Interviewer: The target is the cyanophage baseplate Pam3 plug gp18 domain-containing protein.

Target sequence: MKRIPLRPVPAQTLSVVLSGQNCQIAVHQKSTGLYLDLELDNAPIVTTVLCHDRVRLVRAAYLGFVGDLAFVDTQGHADPQYQDLGSRFVLAYLEPLEL

Starting minibinder sequence: GLSLRQVANKVMKKLGVQSAVKYEVTRNGKTYWVFFFADEDGEFTAIFVLTVDKNGLVQRAYLLDVDPNKFTDEDLDDLDKGNEVDLDN

Predicted complex (target, then binder):
Amino acid sequence: MKRIPLRPVPAQTLSVVLSGQNCQIAVHQKSTGLYLDLELDNAPIVTTVLCHDRVRLVRAAYLGFVGDLAFVDTQGHADPQYQDLGSRFVLAYLEPLEL
Amino acid sequence: GLSLRQVANKVMKKLGVQSAVKYEVTRNGKTYWVFFFADEDGEFTAIFVLTVDKNGLVQRAYLLDVDPNKFTDEDLDDLDKGNEVDLDN
Repeated sequence: MKRIPLRPVPAQTLSVVLSGQNCQIAVHQKSTGLYLDLELDNAPIVTTVLCHDRVRLVRAAYLGFVGDLAFVDTQGHADPQYQDLGSRFVLAYLEPLEL
Repeated sequence: GLSLRQVANKVMKKLGVQSAVKYEVTRNGKTYWVFFFADEDGEFTAIFVLTVDKNGLVQRAYLLDVDPNKFTDEDLDDLDKGNEVDLDN
């Protein structure tokens, strides 16, 4: 499990290499919750996925992403909100062996 | 002109950092693109700020001399304190 750093802002994009994969992740807050987009090598893998505490975000290996992503509430069981990204709410990369 | 994505990739390679987070901040009627660069452990190590023209092209770039863990939007008020960098190098 690897922590992906985030800022506590309503909308952000990050570029990161995960298991040799060139990823772009967008995280954005809506009134209904926090949403995530994932691209691999400029191709979309998942788009506008509602983030829940400890729920895998990609889930299906046939989508071509090695590993998975999940938000974790380090202080409870709440779904993530932008105000505490990077502290209470952590975006985790789950390596293939952890699945 | 370089796009925001092109600038981020160029800076990540030049600084040898593992990841970059970017977002927009509007302050005092001005728009800034703020980049936080992180190392392999997920710790932010550098802050880079870009201004863009009306067509979305990068005008100026600044490498901030501020601890990333202490950054606030107030640090955007005084970018010209010798922090400007040349993106063409």

All structures and binding effects here are computed predictions, not measurements.

In the first trial, would the binder's p.Met12His variant bind better or worse than the starting design, our reference?

Designer: Neither; it is predicted to bind about the same. Binder Met12, in the first helix, only grazes target Ser15, and histidine makes no lasting contact. Binder Arg5 also loses its hydrogen bonds to target Gln24 and Asn42, which suggests that they contribute little. The reference changes only when a variant beats it, so it stays.

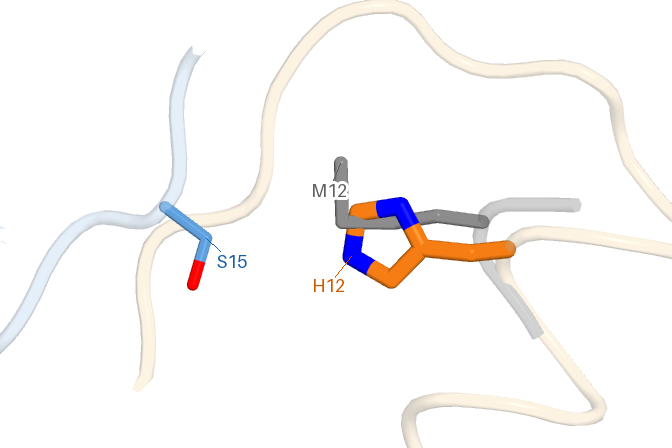
The p.Met12His substitution beside target Ser15, with the old side chain gray, the new one orange and the target residue blue. In every panel, a dashed line is a polar contact in that particular model; a bond that most other predictions lack is treated as absent in the text.

Interviewer: So if I introduce p.Tyr23Asn, does binding go down?

Designer: Yes, predicted binding drops. Binder Tyr23, in the first strand, lies against target Arg7, Val9 and Gln12. Asparagine trades all that for a hydrogen bond to Arg7. Although binder Gln18 gains contact with target Val17, the new interactions apparently cannot replace the broad aromatic surface.

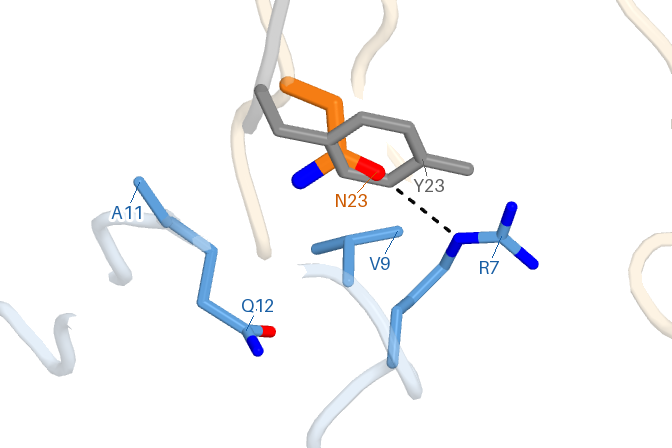
The p.Tyr23Asn substitution with target Arg7, Val9, Ala11 and Gln12.

Interviewer: Is p.Tyr23His deleterious to binding?

Designer: Yes, it is predicted to be deleterious. Histidine still meets target Arg7, Val9 and Gln12, so the contacts alone do not explain the loss. Its smaller, more polar ring may cover that patch less well, which would fit the asparagine result too. The binder keeps Tyr23.

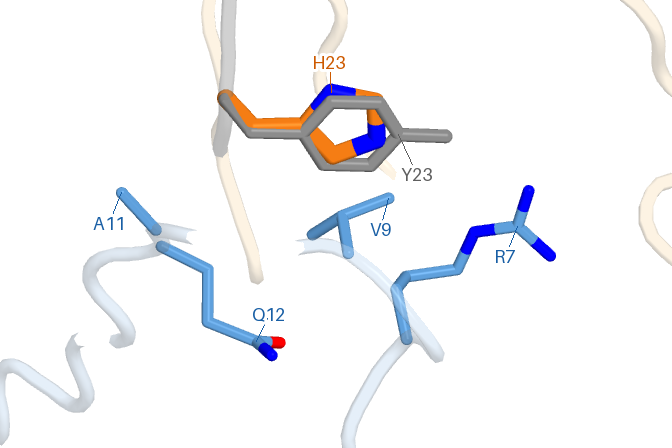
The p.Tyr23His substitution with target Arg7, Val9, Ala11 and Gln12.

Interviewer: If p.Ala8Met were made, would binding suffer?

Designer: No, binding is predicted to improve. Binder Ala8, in the first helix, has no stable contact with the target, whereas methionine just reaches target Ser15. Binder Gln18 also comes to rest against target Val17, with a hydrogen bond between their backbones. The longer side chain may fill space beside the interface and help the chains settle together. This variant becomes the reference.

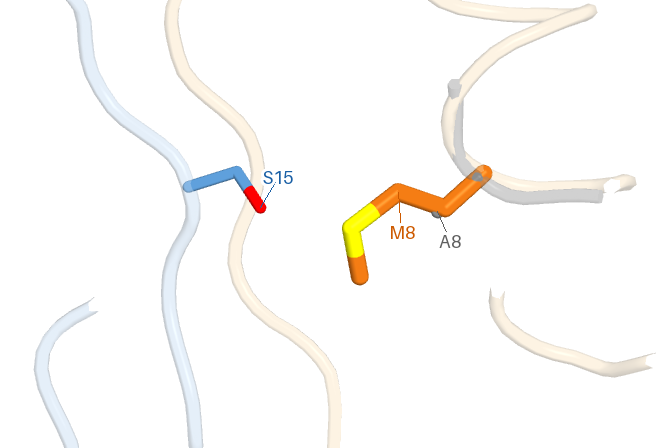
The p.Ala8Met substitution beside target Ser15.

Interviewer: Say we engineer p.Val21Asp into the binder. Gain, loss, or no real change?

Designer: A large predicted loss. Binder Val21 nestles against target Gln12 and Leu14, where the binder's first strand pairs with a target strand. The aspartate variant has no reliable bound arrangement, so its contacts are unknown. Aspartate is a poor strand former, and placing its charge against a leucine is probably costly.

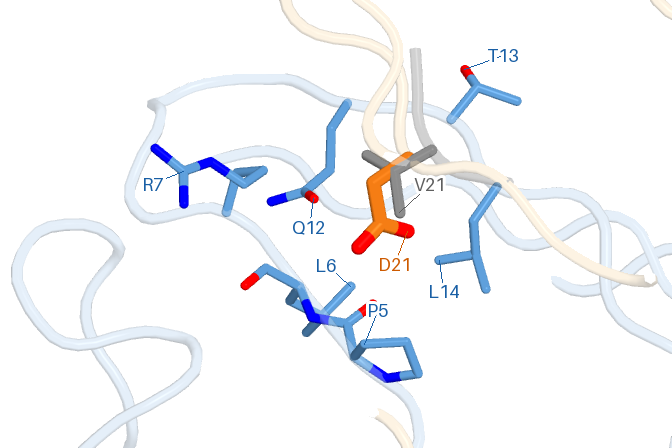
The p.Val21Asp variant laid onto the reference's pose, with target residues including Gln12, Thr13 and Leu14.

Interviewer: Does p.Ser19Tyr weaken or strengthen the binder's grip?

Designer: It weakens the predicted grip. Binder Ser19, in the first strand, touches target Val16, and tyrosine extends to target Pro5 and Leu14 as well. However, neighboring binder Gln18 loses its backbone hydrogen bond and packing with target Val17. The rigid ring may pry that end of the pairing apart, costing more than the added contact is worth.

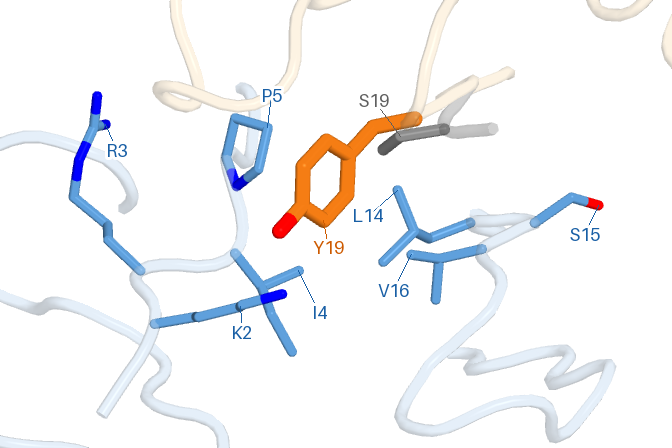
The p.Ser19Tyr substitution with target residues including Pro5, Leu14 and Val16.

Interviewer: Would the p.Gln18Val/p.Tyr23Glu variant bind better or worse than the reference?

Designer: Far worse, by prediction. In the reference, the binder's loop residue Gln18 holds target Val17, while binder Tyr23 covers target Arg7, Val9 and Gln12. The variant cannot be placed on the target with any certainty. Losing the tyrosine is a plausible cause, given the earlier trials, but the two substitutions cannot be separated here.

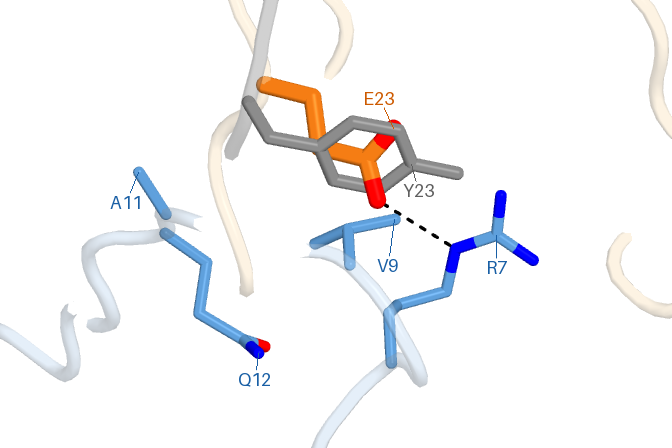
The p.Tyr23Glu substitution with target Arg7, Val9, Ala11 and Gln12.

Interviewer: So if I introduce p.Phe44Arg, does binding go down?

Designer: Yes, computed binding drops sharply. Binder Phe44 reaches from a loop to lie against target Pro5, Leu6 and Arg7. With arginine, no dependable complex emerges. The substitution removes a flat hydrophobic surface and may also bring a positive charge close to target Arg7.

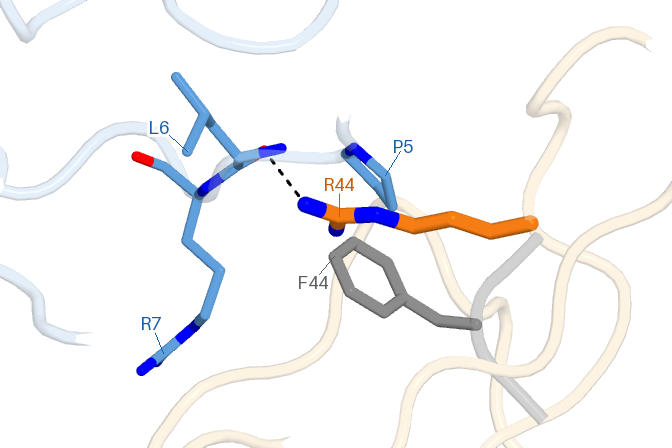
The p.Phe44Arg substitution with target Pro5, Leu6 and Arg7.

Interviewer: Is p.Phe36Tyr/p.Ala38Tyr deleterious to binding?

Designer: Yes, severely so in the prediction. In the binder's second strand, Phe36 meets target Arg7 and Ala38 meets target Pro5, and the tyrosines keep those partners. Around them, packing is lost between binder Phe44 and target Pro5, binder Tyr23 and target Gln12, and binder Gln18 and target Val17. New contacts, including a hydrogen bond from binder Lys22 to target Gln24, do not compensate. Added bulk may shift the whole interface, though neither substitution can be blamed alone.

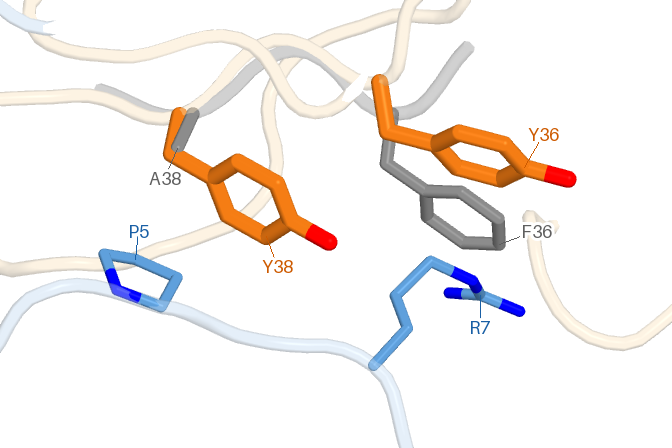
The p.Phe36Tyr/p.Ala38Tyr substitutions with target Pro5 and Arg7.

Interviewer: If p.Phe44Leu were made, would binding suffer?

Designer: Yes, it is expected to suffer badly. The ring that covers target Pro5, Leu6 and Arg7 is gone, and again the binder's placement is uncertain. Leucine is uncharged and hydrophobic, so charge repulsion cannot explain both results at this position. The size and flatness of phenylalanine seem to matter.

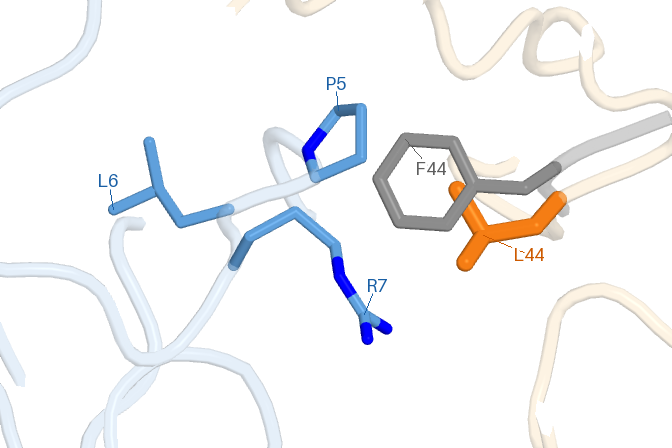
The p.Phe44Leu substitution with target Pro5, Leu6 and Arg7.

Interviewer: Say we engineer in p.Phe36Pro. Gain, loss, or no real change?

Designer: A large loss in modelled binding. Like phenylalanine, proline touches target Arg7, but binder Gln18 loses its backbone bond and packing with target Val17. Proline restricts the backbone and lacks the amide hydrogen used in sheet pairing, so it probably distorts the binder's second strand.

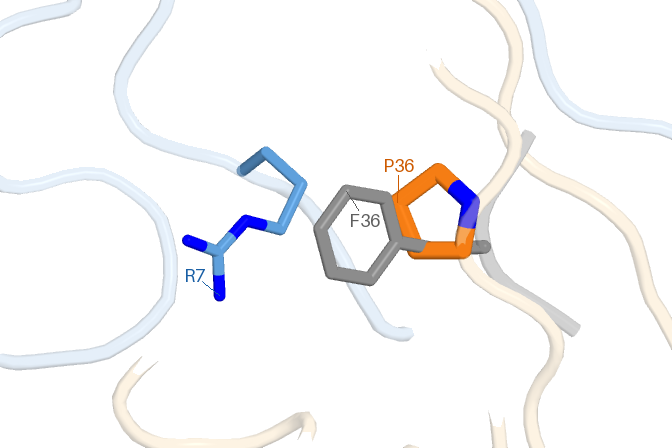
The p.Phe36Pro substitution beside target Arg7.

Interviewer: Does p.Gln18Asp weaken or strengthen the grip?

Designer: Neither; the predicted grip is essentially unchanged. Binder Gln18's backbone bond and packing with target Val17 give way to glancing contacts with target Lys2, Ser15, Val16 and Val17. Losing the hold on Val17 is therefore unlikely to be the whole explanation for the earlier drops. The reference keeps glutamine.

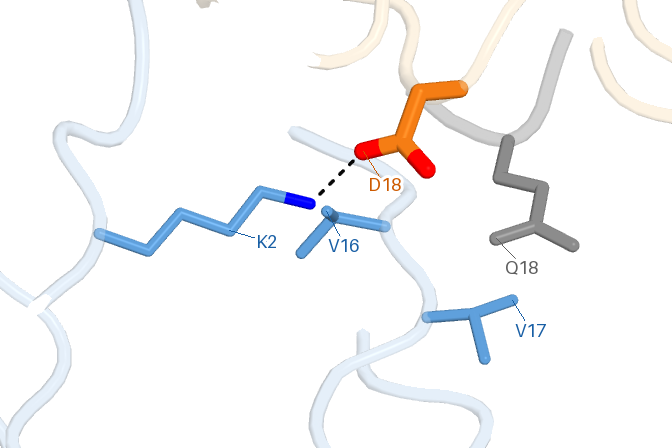
The p.Gln18Asp substitution with target Lys2, Val16 and Val17.

Interviewer: Would the p.Arg5Ser/p.Ser19Met variant bind better or worse?

Designer: It is predicted to bind better than the reference. In the binder's first helix, Arg5 hydrogen-bonds to target Asn42, while serine there has no persistent partner. At binder position 19, methionine keeps the contact with target Val16 and adds Lys2 and Pro5. A flexible chain may fit where tyrosine's ring is awkward, but neither substitution is tested alone. Both pass into the new reference.

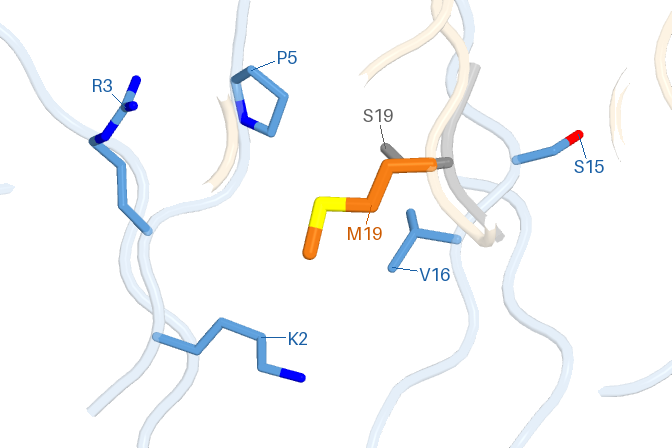
The p.Ser19Met substitution with target residues including Lys2, Pro5 and Val16.

Interviewer: So if I introduce p.Phe35Met, does binding go down?

Designer: No, predicted binding goes up. Neither residue at this second-strand position makes sustained contact with the target, so direct contacts do not explain the gain. Elsewhere, binder Met8 now sits against target Ser15, and binder Lys22 loses its packing with target Thr13. Repacking within the binder may adjust how its helix meets the target. This becomes the reference.

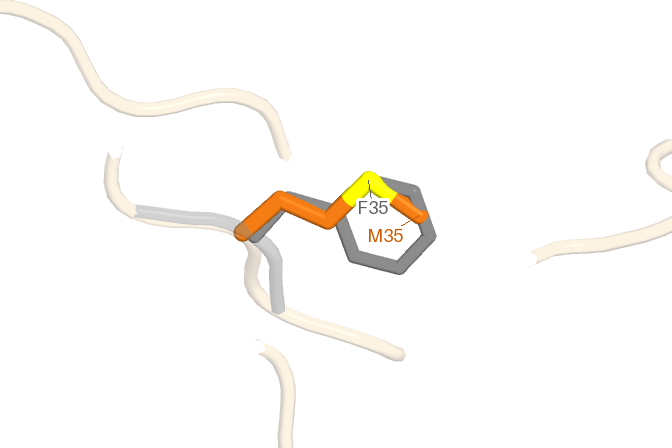
The p.Phe35Met substitution, with no target residue near enough to be drawn.

Interviewer: On this reference, is p.Gln18Asp deleterious?

Designer: No, it is predicted to be neutral. This time aspartate preserves both the packing and the backbone hydrogen bond that glutamine makes with target Val17. A bond between backbones needs no particular side chain, and the two neutral results suggest some tolerance in this loop. The binder retains Gln18.

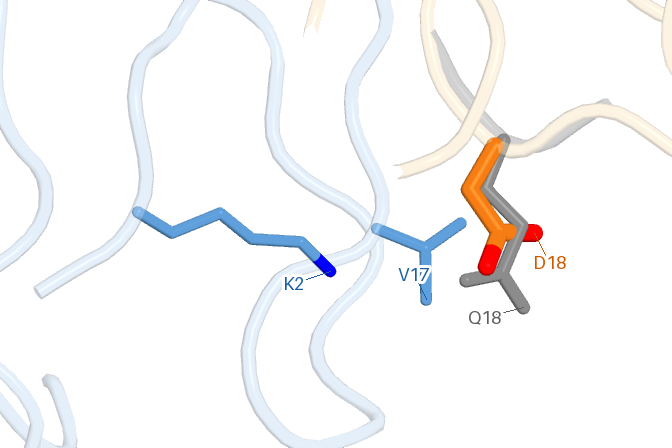
The p.Gln18Asp substitution with target Lys2 and Val17.

Interviewer: If p.Phe36Gln were made, would binding suffer?

Designer: No, it is expected to hold steady. Glutamine lies against target Arg7 as phenylalanine does and adds a hydrogen bond to it. The backbones of binder Asn69 and Phe71 also gain hydrogen bonds to that arginine. These polar contacts may offset the missing ring, and glutamine, unlike proline, suits a strand. The reference is unchanged.

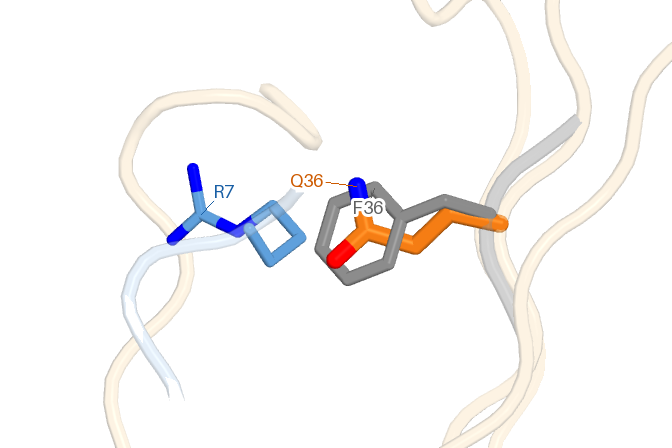
The p.Phe36Gln substitution beside target Arg7.

Interviewer: Say we engineer in p.Met12Glu. Gain, loss, or no real change?

Designer: A large predicted loss. In this reference, binder Met12 rests against target Ser15, which glutamate only brushes. Binder Met8 also loses its packing with that serine, and binder Gln18 its hold on target Val17, although binder Lys22 gains a hydrogen bond to target Ser15. Since histidine is tolerated in the starting design, the trouble may be the negative charge, or the position may matter more with Met8 beside it.

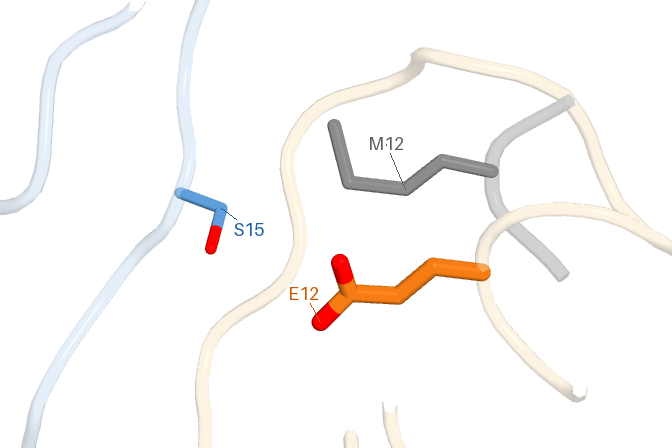
The p.Met12Glu substitution beside target Ser15.

Interviewer: Which design is best overall?

Designer: The one carrying p.Arg5Ser/p.Ala8Met/p.Ser19Met/p.Phe35Met. It is predicted to bind far better than the starting design, and its interface is modelled with confidence.

Final sequence: GLSLSQVMNKVMKKLGVQMAVKYEVTRNGKTYWVMFFADEDGEFTAIFVLTVDKNGLVQRAYLLDVDPNKFTDEDLDDLDKGNEVDLDN

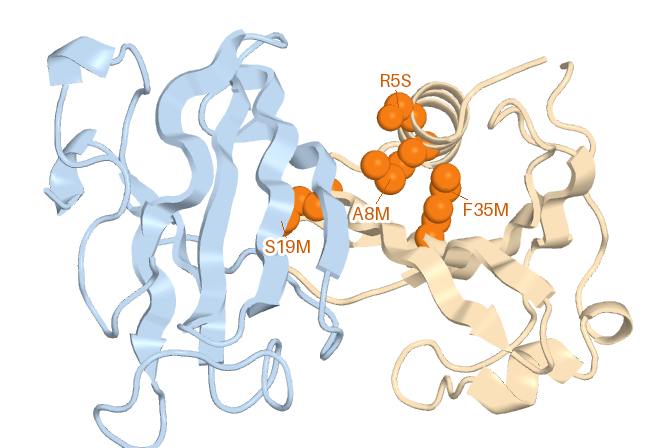
The whole final complex, with the target pale blue, the binder pale orange and side chains that differ from the start as orange spheres.

Interviewer: What does this target want from a binder?

Designer: The predictions favor a binder strand paired with the target's own. The backbones of binder Gln18, Ala20 and Lys22 bond to target Val17, Ser15 and Thr13, respectively. Along that strand, they favor hydrophobic valine at binder position 21, against target Gln12 and Leu14, and a large aromatic side chain at 23, across target Arg7, Val9 and Gln12. Flexible methionine appears to suit binder position 19, though its gain comes jointly with serine at 5.

Against the target loop from Pro5 to Arg7, they favor phenylalanine at binder position 44, with either phenylalanine or glutamine at 36. Nearby, target Arg3 forms a salt bridge with binder Glu43 and hydrogen bonds with the backbones of binder Asp41 and Gly42, although no trial tests those residues. Methionines at binder positions 8 and 12 cover target Ser15, and another at 35 seems to help indirectly.

On the binder, the predictions argue against negative charge at 12 or 21, smaller polar residues at 23, leucine or arginine at 44, proline at 36, tyrosine at 19, and tyrosines at 36 and 38 together. They favor added contact where it leaves the paired strands and the aromatic packing of binder Tyr23 and Phe44 intact.